The target is 50S ribosomal protein L7ae from Monoglobus.

Target sequence: MSDEKLLRFIGLAMKAGKLMLGDGRAVESIRAGKAKLVLISKDASDNTKKKYRNMCEYRNLKLLDIFSDRNEFGQCIGRDFAVVAAVEDDGFAKRIVELAERVDE

Starting nanobody, numbered sequentially along the chain: QVQLAETGGGLVQPGGARTLSCAASESVESMLQMGWYRQAPGKPRELVAEIDIFGSTFYGDSLKGRFTISRDNAANTVNLQMNNLAPEDTALYYCNALGLRGGTLEEYWGQGTQVTVSS

Structure prediction before any mutation:
């Protein structure tokens, strides 16, 4: 289950200009070497998950399932929905991973 | 470098109230987020409350609505109002802040102020 603190912190990354939202911008961020972490909603299609898993593996980049559906993901960043986003800051990336690990515990 | 200083700790009786204040060496309006954490002996540090740059607040699960975080821009402080205190609230309370320095996220911590709730 998603943690409200995790989703709220992803919202801070968006407010800080460190979250590149959507398939087009996430791909651009990954290819440009700017992405530090890729976030994907739990209800992303198998094809979408496979696409980003492959892209992230080639670049030694972490892909994180945030355990939220696209509506919850979108709401935390001020959108109707979100399926994928790239985090472009090491500090945000590290803390998002730490928060996600605590949700699993 | 941002420096954070907590005040307002001390001994309080059960059912009592206390306000903790955190003074920042830079404007509290410039922080993406500020907040309070606490650590009781033998327990992990836990979130108490946080307030972001837009005034949105978030509270830890165990507080039962007894605590309120606020910013006082005139005093350049972030305050934690604690009501109906109980022995389980005994802990070292830390001020925390997140800011961007040179476009990179940085986290700052105070040294902590002790709150002890004892009959």
């Amino acid at each position: 289950m998603s943690d409200e603190k995790l989703l709220r912190f992803i919202g801070l990354a968006m407010k800080a200009g460190k979250l590149m939202l959507g398939d087009g911008r996430a791909v651009e961020s990954i290819r440009a070497g700017k992405a530090k972490l890729v976030l994907i909603s739990k209800d992303a299609s198998d094809n979408t998950k496979k696409k980003y898993r492959n892209m992230c593996e080639y670049r030694n980049l972490k892909l994180l399932d945030i355990f939220s559906d696209r509506n919850e993901f979108g709401q935390c960043i001020g959108r109707d929905f979100a399926v994928v986003a790239a985090v472009e800051d090491d500090g945000f990336a590290k803390r998002i991973v730490e928060l996600a690990e605590r949700v699993d515990e | 470098q941002v420096q954070l200083a907590e005040t307002g700790g001390g001994l309080v009786q059960p059912g009592g109230a206390r306000t903790l204040s955190c003074a920042a060496s830079e404007s509290v309006e410039s922080m993406l987020q500020m907040g309070w954490y606490r650590q009781a002996p033998g327990k992990p540090r836990e979130l108490v409350a946080e307030i972001d740059i837009f005034g949105s607040t978030f509270y830890g699960d165990s507080l039962k609505g007894r605590f309120t975080i606020s910013r006082d821009n005139a005093a350049n402080t972030v305050n934690l109002q604690m009501n109906n205190l109980a022995p389980e609230d005994t802990a070292l309370y830390y001020c925390n802040a997140l800011g961007l320095r040179g476009g990179t996220l940085e986290e700052y911590w105070g040294q902590g102020t002790q709150v002890t709730v004892s009959s």

All structures and binding outcomes here are computed predictions, and none has been measured.

## Design 1: L100I+L105D

The prediction is that L100I+L105D weakens binding, so the starting nanobody remains the current lead. In CDR3, L105 packs against target G91 and F92, whereas D105 forms a salt bridge with target K94. Position 100 only grazes the target with either side chain. The binder shifts, losing its E50 salt bridge to target K5 and its G103 backbone hydrogen bond to target K18. The new charge pair probably cannot repay these losses, though neither mutation is tested alone.

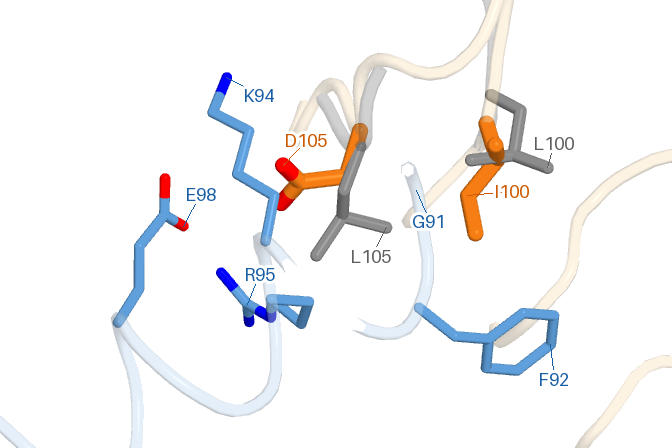
L100I+L105D near target G91, F92 and K94, with the old binder laid onto the new pose (old side chains gray, new ones orange, target residues blue). Throughout, dashed lines are the polar contacts of just the one model drawn; the description keeps to bonds found in a majority of the models.

## Design 2: Q33E

Introducing Q33E raises the predicted affinity, and this design becomes the current lead. Q33 in CDR1 only brushes target L12, but the similarly sized, negatively charged E33 forms salt bridges with target K5 and R95. The pose shifts, and binder E50 also reaches target R95 and R102. Binder E107 gives up R95, L98 leaves target F9, and F54 moves from target K15 to R8. The gain likely comes from matching a cluster of basic residues with a pair of glutamates.

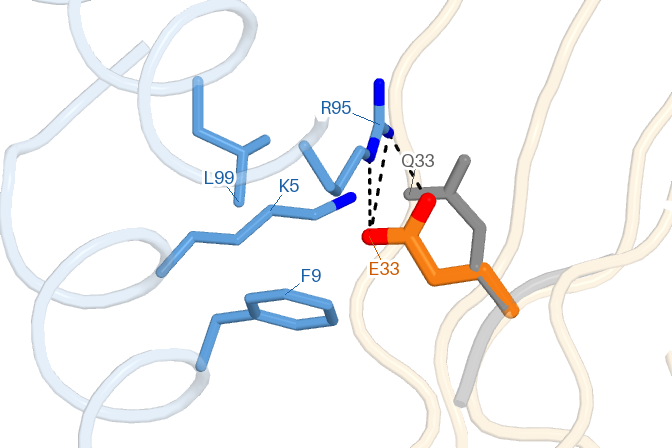
Q33E near target K5, F9 and R95, with the old binder laid onto the new pose.

## Design 3: E33M+F54L

The model estimates that E33M+F54L greatly diminishes binding. Uncharged M33 cannot keep the salt bridges to target K5 and R95, and merely grazes F9 and L12. In CDR2, L54 packs against target K15, where F54 lay against R8 and L12. The binder moves, and its E50 loses target R95 and R102. Disruption of the charge network is a plausible cause, but F54L may contribute.

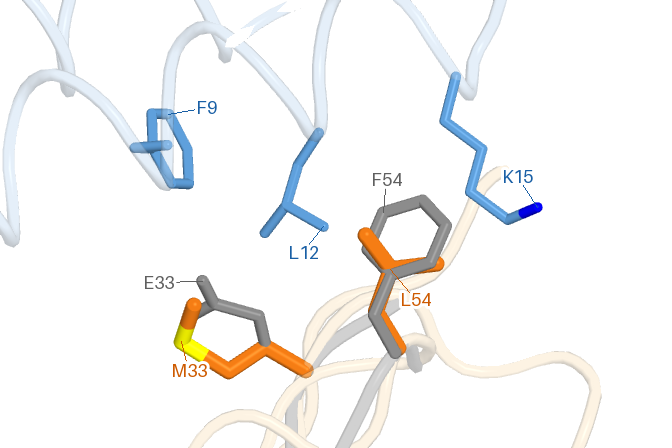
E33M+F54L near target F9, L12 and K15, with the old binder laid onto the new pose.

## Design 4: E50A

With the current lead as the baseline, E50A sharply lowers predicted affinity. E50 in CDR2 forms salt bridges with target K5, R95 and R102. Alanine has neither the charge nor the reach for these, and the model can no longer place the binder with confidence. This suggests that E50 anchors the complex.

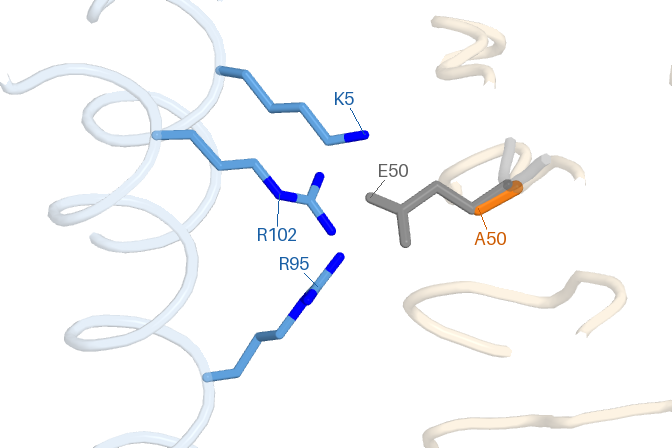
E50A near target K5, R95 and R102, with the variant laid onto the earlier design's pose.

## Design 5: F54V+L105D

As a result of F54V+L105D, much of the predicted affinity is lost. In the current lead, F54 rests on target R8 and L12, and L105 on target F9, G91 and F92. Valine offers less surface, and aspartate is poorly suited to a nonpolar patch. Either could be responsible, and no reliable pose emerges to show the new contacts.

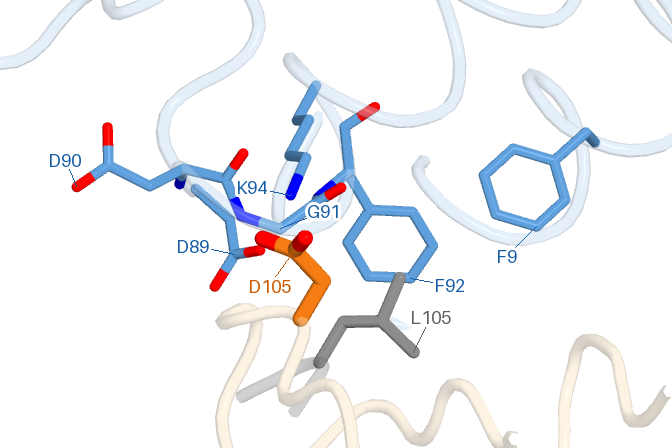
L105D near target F9, G91, F92 and K94, with the variant laid onto the earlier design's pose.

## Design 6: L105M

Relative to the current lead, L105M makes the modelled interaction much weaker. Methionine packs against the same target residues as leucine, F9, G91 and F92, so the contacts do not explain the drop. The patch may suit a branched side chain better than a long, flexible one.

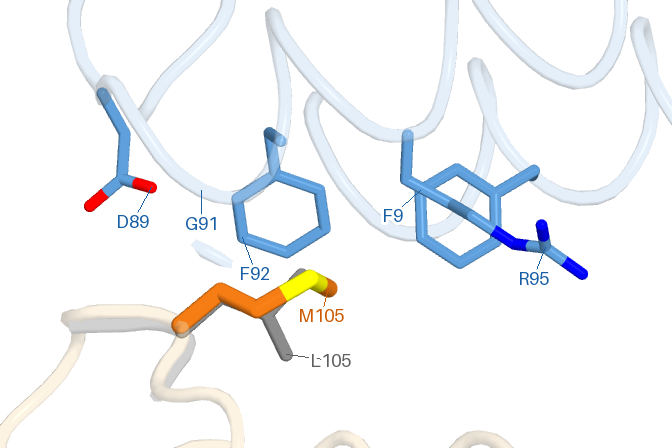
L105M near target F9, G91 and F92.

## Design 7: E50S

The expectation is that E50S weakens binding severely. Serine is polar but short and neutral, so it cannot replace the salt bridges to target K5, R95 and R102. As with alanine, the binder's placement becomes uncertain. The position appears to need charge, length or both.

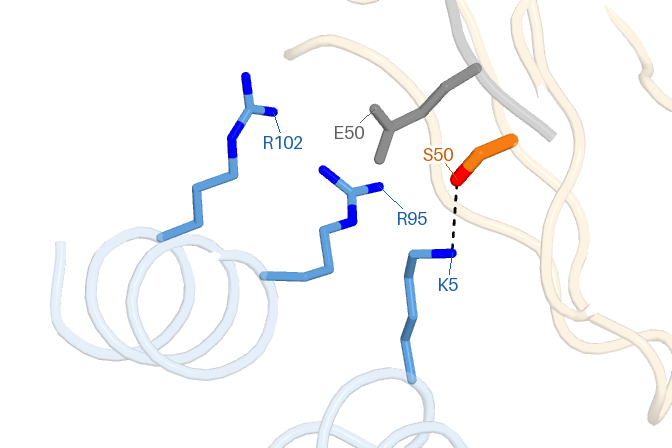
E50S near target K5, R95 and R102.

## Design 8: L105I

Introducing L105I keeps predicted affinity about level, and the current lead stays. I105 holds target G91 and F92 but lets go of F9. In the shifted pose, binder E33 and E50 lose target R95, and E50 also loses R102. In exchange, E50 pairs with target R8, while binder E33 and D52 pack against L12. These changes seem to balance.

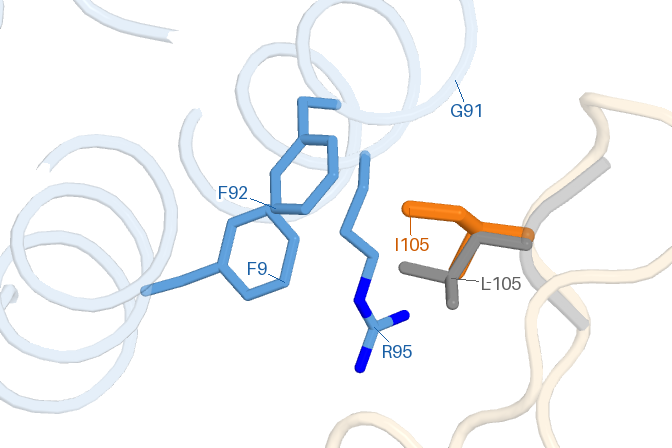
L105I near target F9, G91 and F92, with the old binder laid onto the new pose.

## Design 9: E33Q+F58D

The model estimates that E33Q+F58D changes binding little, and the pair is not kept. Restoring Q33 removes the salt bridges from that position to target K5 and R95. In CDR2, F58 packs against target M1 and R102, whereas D58 packs against K5 and forms a salt bridge with it. The pose shifts, with binder E50 losing target R95 and R102 and binder E107 regaining R95. Since E33 is favored over Q33 in isolation, D58 may be compensating for its loss.

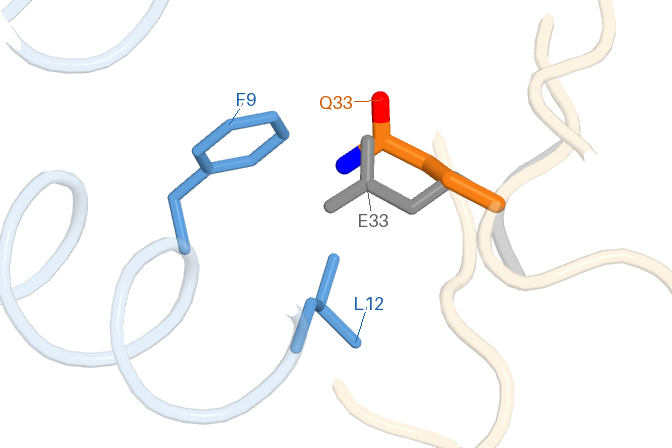
E33Q near target F9 and L12, with the old binder laid onto the new pose.

## Design 10: D52Q

Against the current lead, D52Q lowers predicted affinity. D52 in CDR2 makes only slight contact with target K5 and R8, while Q52 hydrogen bonds to the K5 backbone. Some packing is gained nearby, but the salt bridges from binder E33 to target K5 and from binder E50 to target R102 disappear. The aspartate may help by sustaining the charge network despite its scant direct contact.

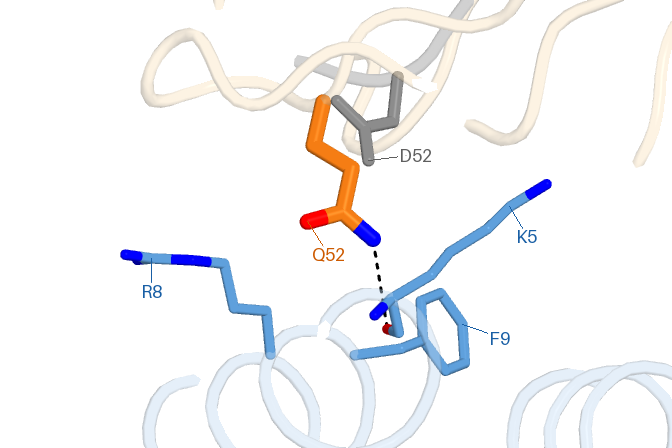
D52Q near target K5, R8 and F9.

## Design 11: F54Y+S56N

With F54Y+S56N, predicted affinity is gained, and both mutations enter the current lead. Y54 stays on target L12 but gives up the packing that F54 had against R8. N56 now packs against R8, which the shorter S56 hardly reached, and binder L98 regains target F9. The two CDR2 residues may cover this helix better together, although their contributions cannot be separated.

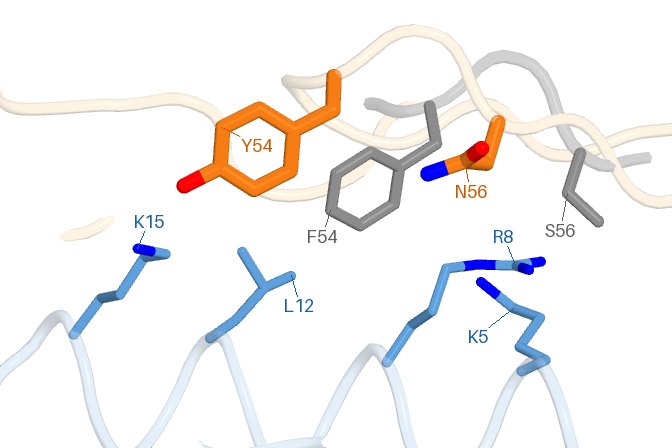
F54Y+S56N near target K5, R8, L12 and K15.

## Design 12: G102R

Compared with the current lead, G102R makes the modelled interaction neither stronger nor weaker, and it is not kept. This CDR3 position has no consistent contact with the target as glycine or arginine, so the added charge apparently finds no partner.

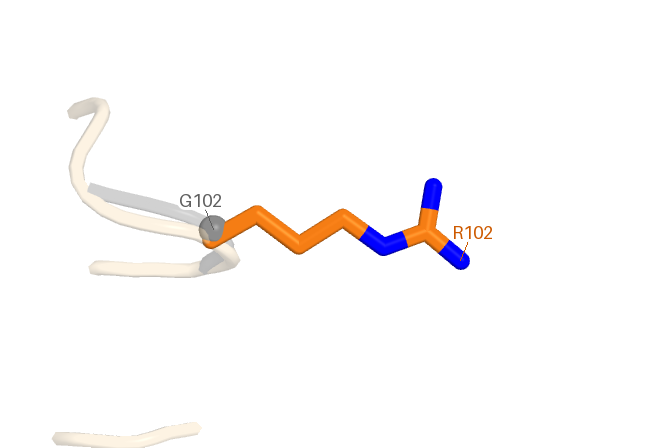
G102R, with no target residue close enough to be drawn.

## Design 13: L98H+T104H

The prediction is that L98H+T104H strengthens binding greatly, making this the current lead. In CDR3, T104 only skims target D89, whereas H104 hydrogen bonds to it, a good use of a side-chain donor beside a carboxylate. H98 keeps the packing of L98 against target R95 but releases F9, which binder E33 now contacts. Binder F58 also picks up target E4. The gain comes despite binder E107 lying near the like-charged target E98. The new hydrogen bond is a plausible contributor, but neither histidine is tested alone.

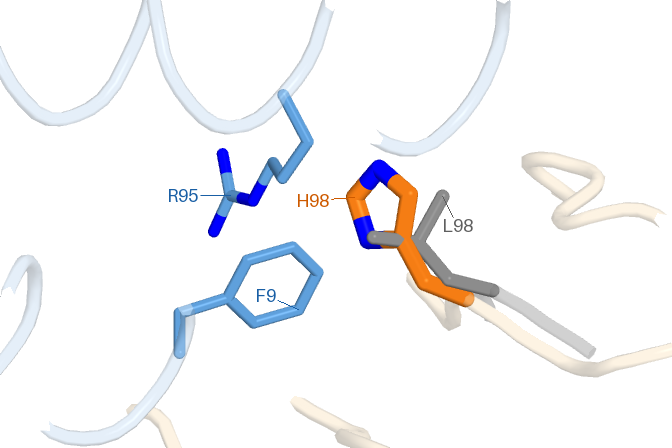
L98H near target F9 and R95.

## Design 14: E107Y

Introducing E107Y lowers predicted affinity steeply. E107 in CDR3 sits near target E98 but also forms a salt bridge with K94. Tyrosine removes the like-charge pairing, packs against target G91 and K94, and hydrogen bonds to the backbone of G91 and R95. However, the salt bridge goes, binder Y54 loses target K15, and binder F58 loses target E4. Pairing with K94 may be worth more than the added contacts.

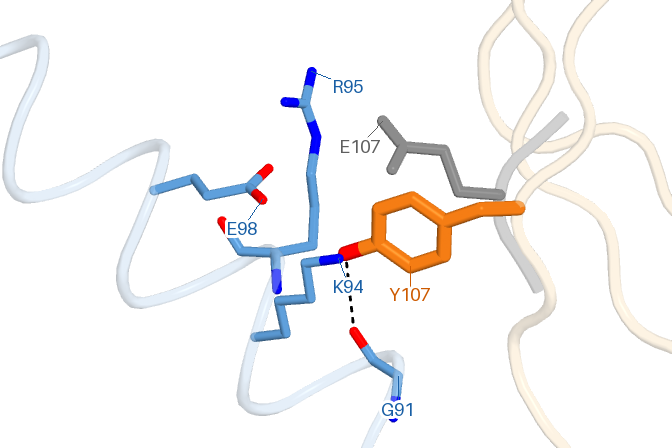
E107Y near target G91, K94, R95 and E98.

## Design 15: Y54L+L105I

The model estimates that Y54L+L105I diminishes binding substantially. Y54 spans target L12 and K15, while L54 reaches only L12. I105 keeps the packing against target F9, G91 and F92 but lacks the backbone hydrogen bond that L105 now makes to D89. Binder L32 also loses target L12, and binder E107 loses target K94. L105I alone is neutral in design 8, which casts suspicion on Y54L, but the background has since changed.

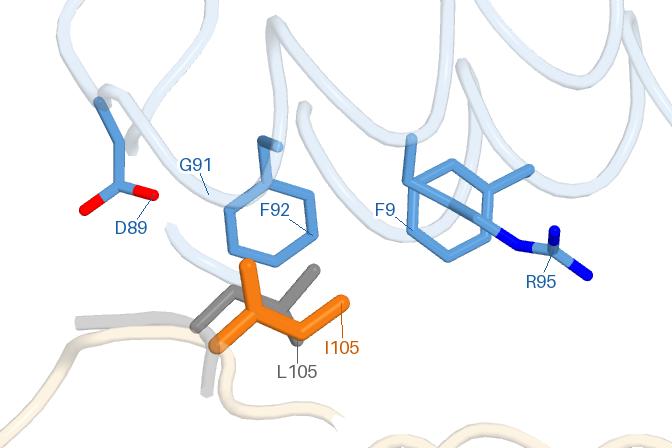
L105I near target F9, D89, G91 and F92.

## Design 16: Y54D+F58Y

Taking the current lead as the baseline, Y54D+F58Y keeps predicted affinity about the same and is not carried forward. D54 retains little of the tyrosine's contact with target L12 and K15. Y58 leaves target E4, stays on K5 and gains a hydrogen bond to R8, as does binder N56. These bonds may offset the lost packing. An aromatic at position 54 therefore seems dispensable, at least alongside Y58.

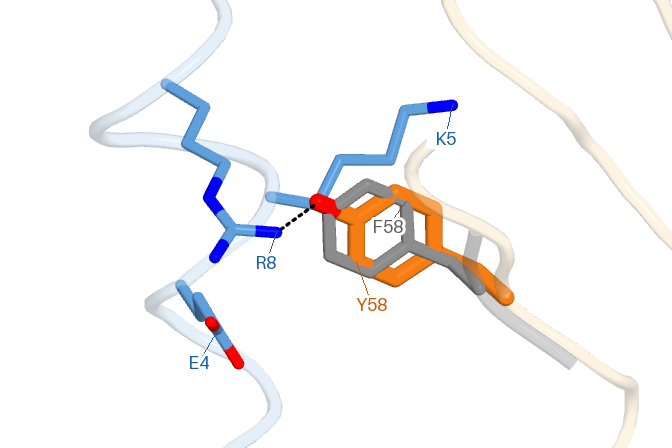
F58Y near target E4, K5 and R8.

## Design 17: E33W+G103E

As a result of E33W+G103E, a large share of predicted affinity is lost, and the model finds no dependable pose. E33 pairs with target K5 and R95 and packs against F9, so tryptophan puts neutral bulk into a charged site. G103 in CDR3 hydrogen bonds through its backbone to target K18, and a side chain there could disturb the loop's shape. Either mutation might account for the loss.

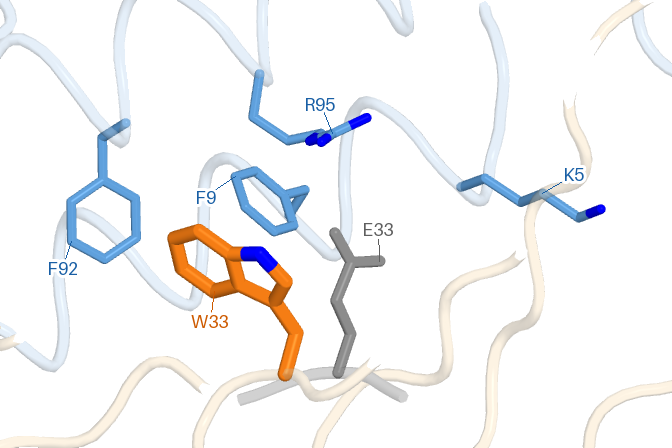
E33W near target K5, F9, F92 and R95.

## Design 18: F58D+H98L

Relative to the current lead, F58D+H98L makes the predicted interaction weaker. D58 keeps packing against target K5 and forms salt bridges with K5 and R8, but loses the contact F58 had with E4. The restored L98 packs against target R95 and F9, while binder E33 loses F9. The added salt bridges are evidently not enough. H98 may matter, but its effect cannot be separated from that of F58D.

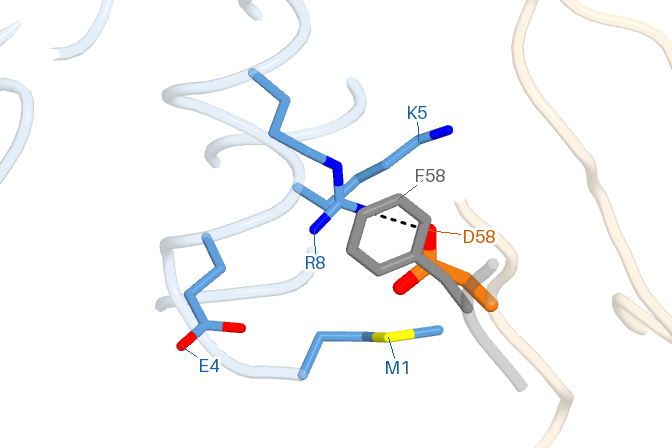
F58D near target M1, E4, K5 and R8.

## Design 19: E33V+I53D

The expectation is that E33V+I53D weakens binding markedly. V33 still packs against target F9 but cannot form salt bridges with K5 and R95. In CDR2, I53 only grazes target L12, whereas D53 pairs with K15. Binder E50 loses target R102, and binder E107 loses target K94. A new salt bridge to K15 apparently cannot make up for the disrupted network, though D53 could carry its own cost.

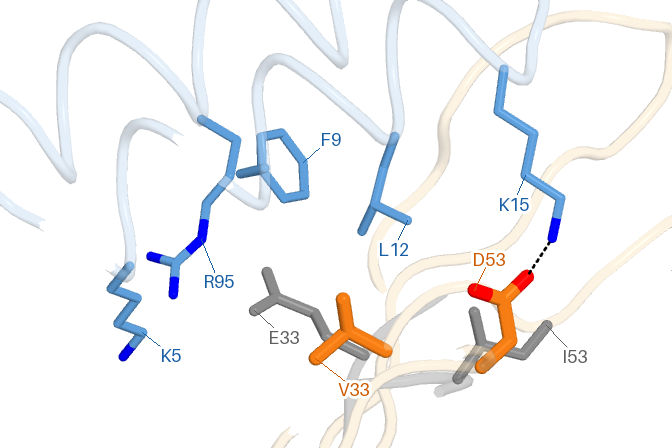
E33V+I53D near target K5, F9, L12, K15 and R95.

## What this target wants

The best design overall is design 13, which carries Q33E+F54Y+S56N+L98H+T104H. It has a confidently modelled interface and is predicted to bind far better than the starting nanobody.

Final sequence: QVQLAETGGGLVQPGGARTLSCAASESVESMLEMGWYRQAPGKPRELVAEIDIYGNTFYGDSLKGRFTISRDNAANTVNLQMNNLAPEDTALYYCNAHGLRGGHLEEYWGQGTQVTVSS

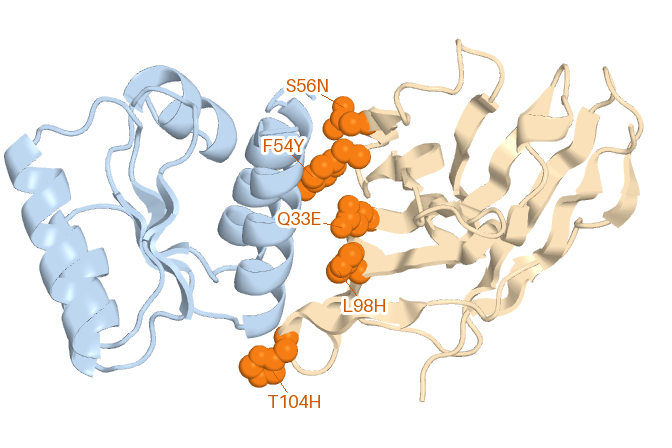
The final complex, with the target pale blue, the binder pale orange and side chains that differ from the start as orange spheres.

The predictions favor an acidic center: binder E50 facing target K5, R95 and R102, with E33 sharing K5 and R95. They also favor keeping D52 nearby and E107 opposite target K94.

Around these charges, they favor nonpolar packing, with binder L105 on target F9, G91 and F92, L32 on L12 and F92, and L100 on F92. In CDR2, the favored set is Y54 on target L12 and K15, N56 on R8, and F58 on E4 and K5, although D54 with Y58 does about as well. In CDR3, the predictions favor H98 against target R95 together with H104 bonding to D89, while G103 supplies a backbone hydrogen bond to K18.

The predictions argue against small neutral residues at binder position 50, methionine at 105 and tyrosine at 107. Hydrophobic replacements at 33, leucine or valine at 54, and aspartate at 105 also fare poorly, though only tested in combinations. New contacts tend not to improve predicted binding when they come at the expense of the salt bridges made by E33, E50 and E107 in the final design.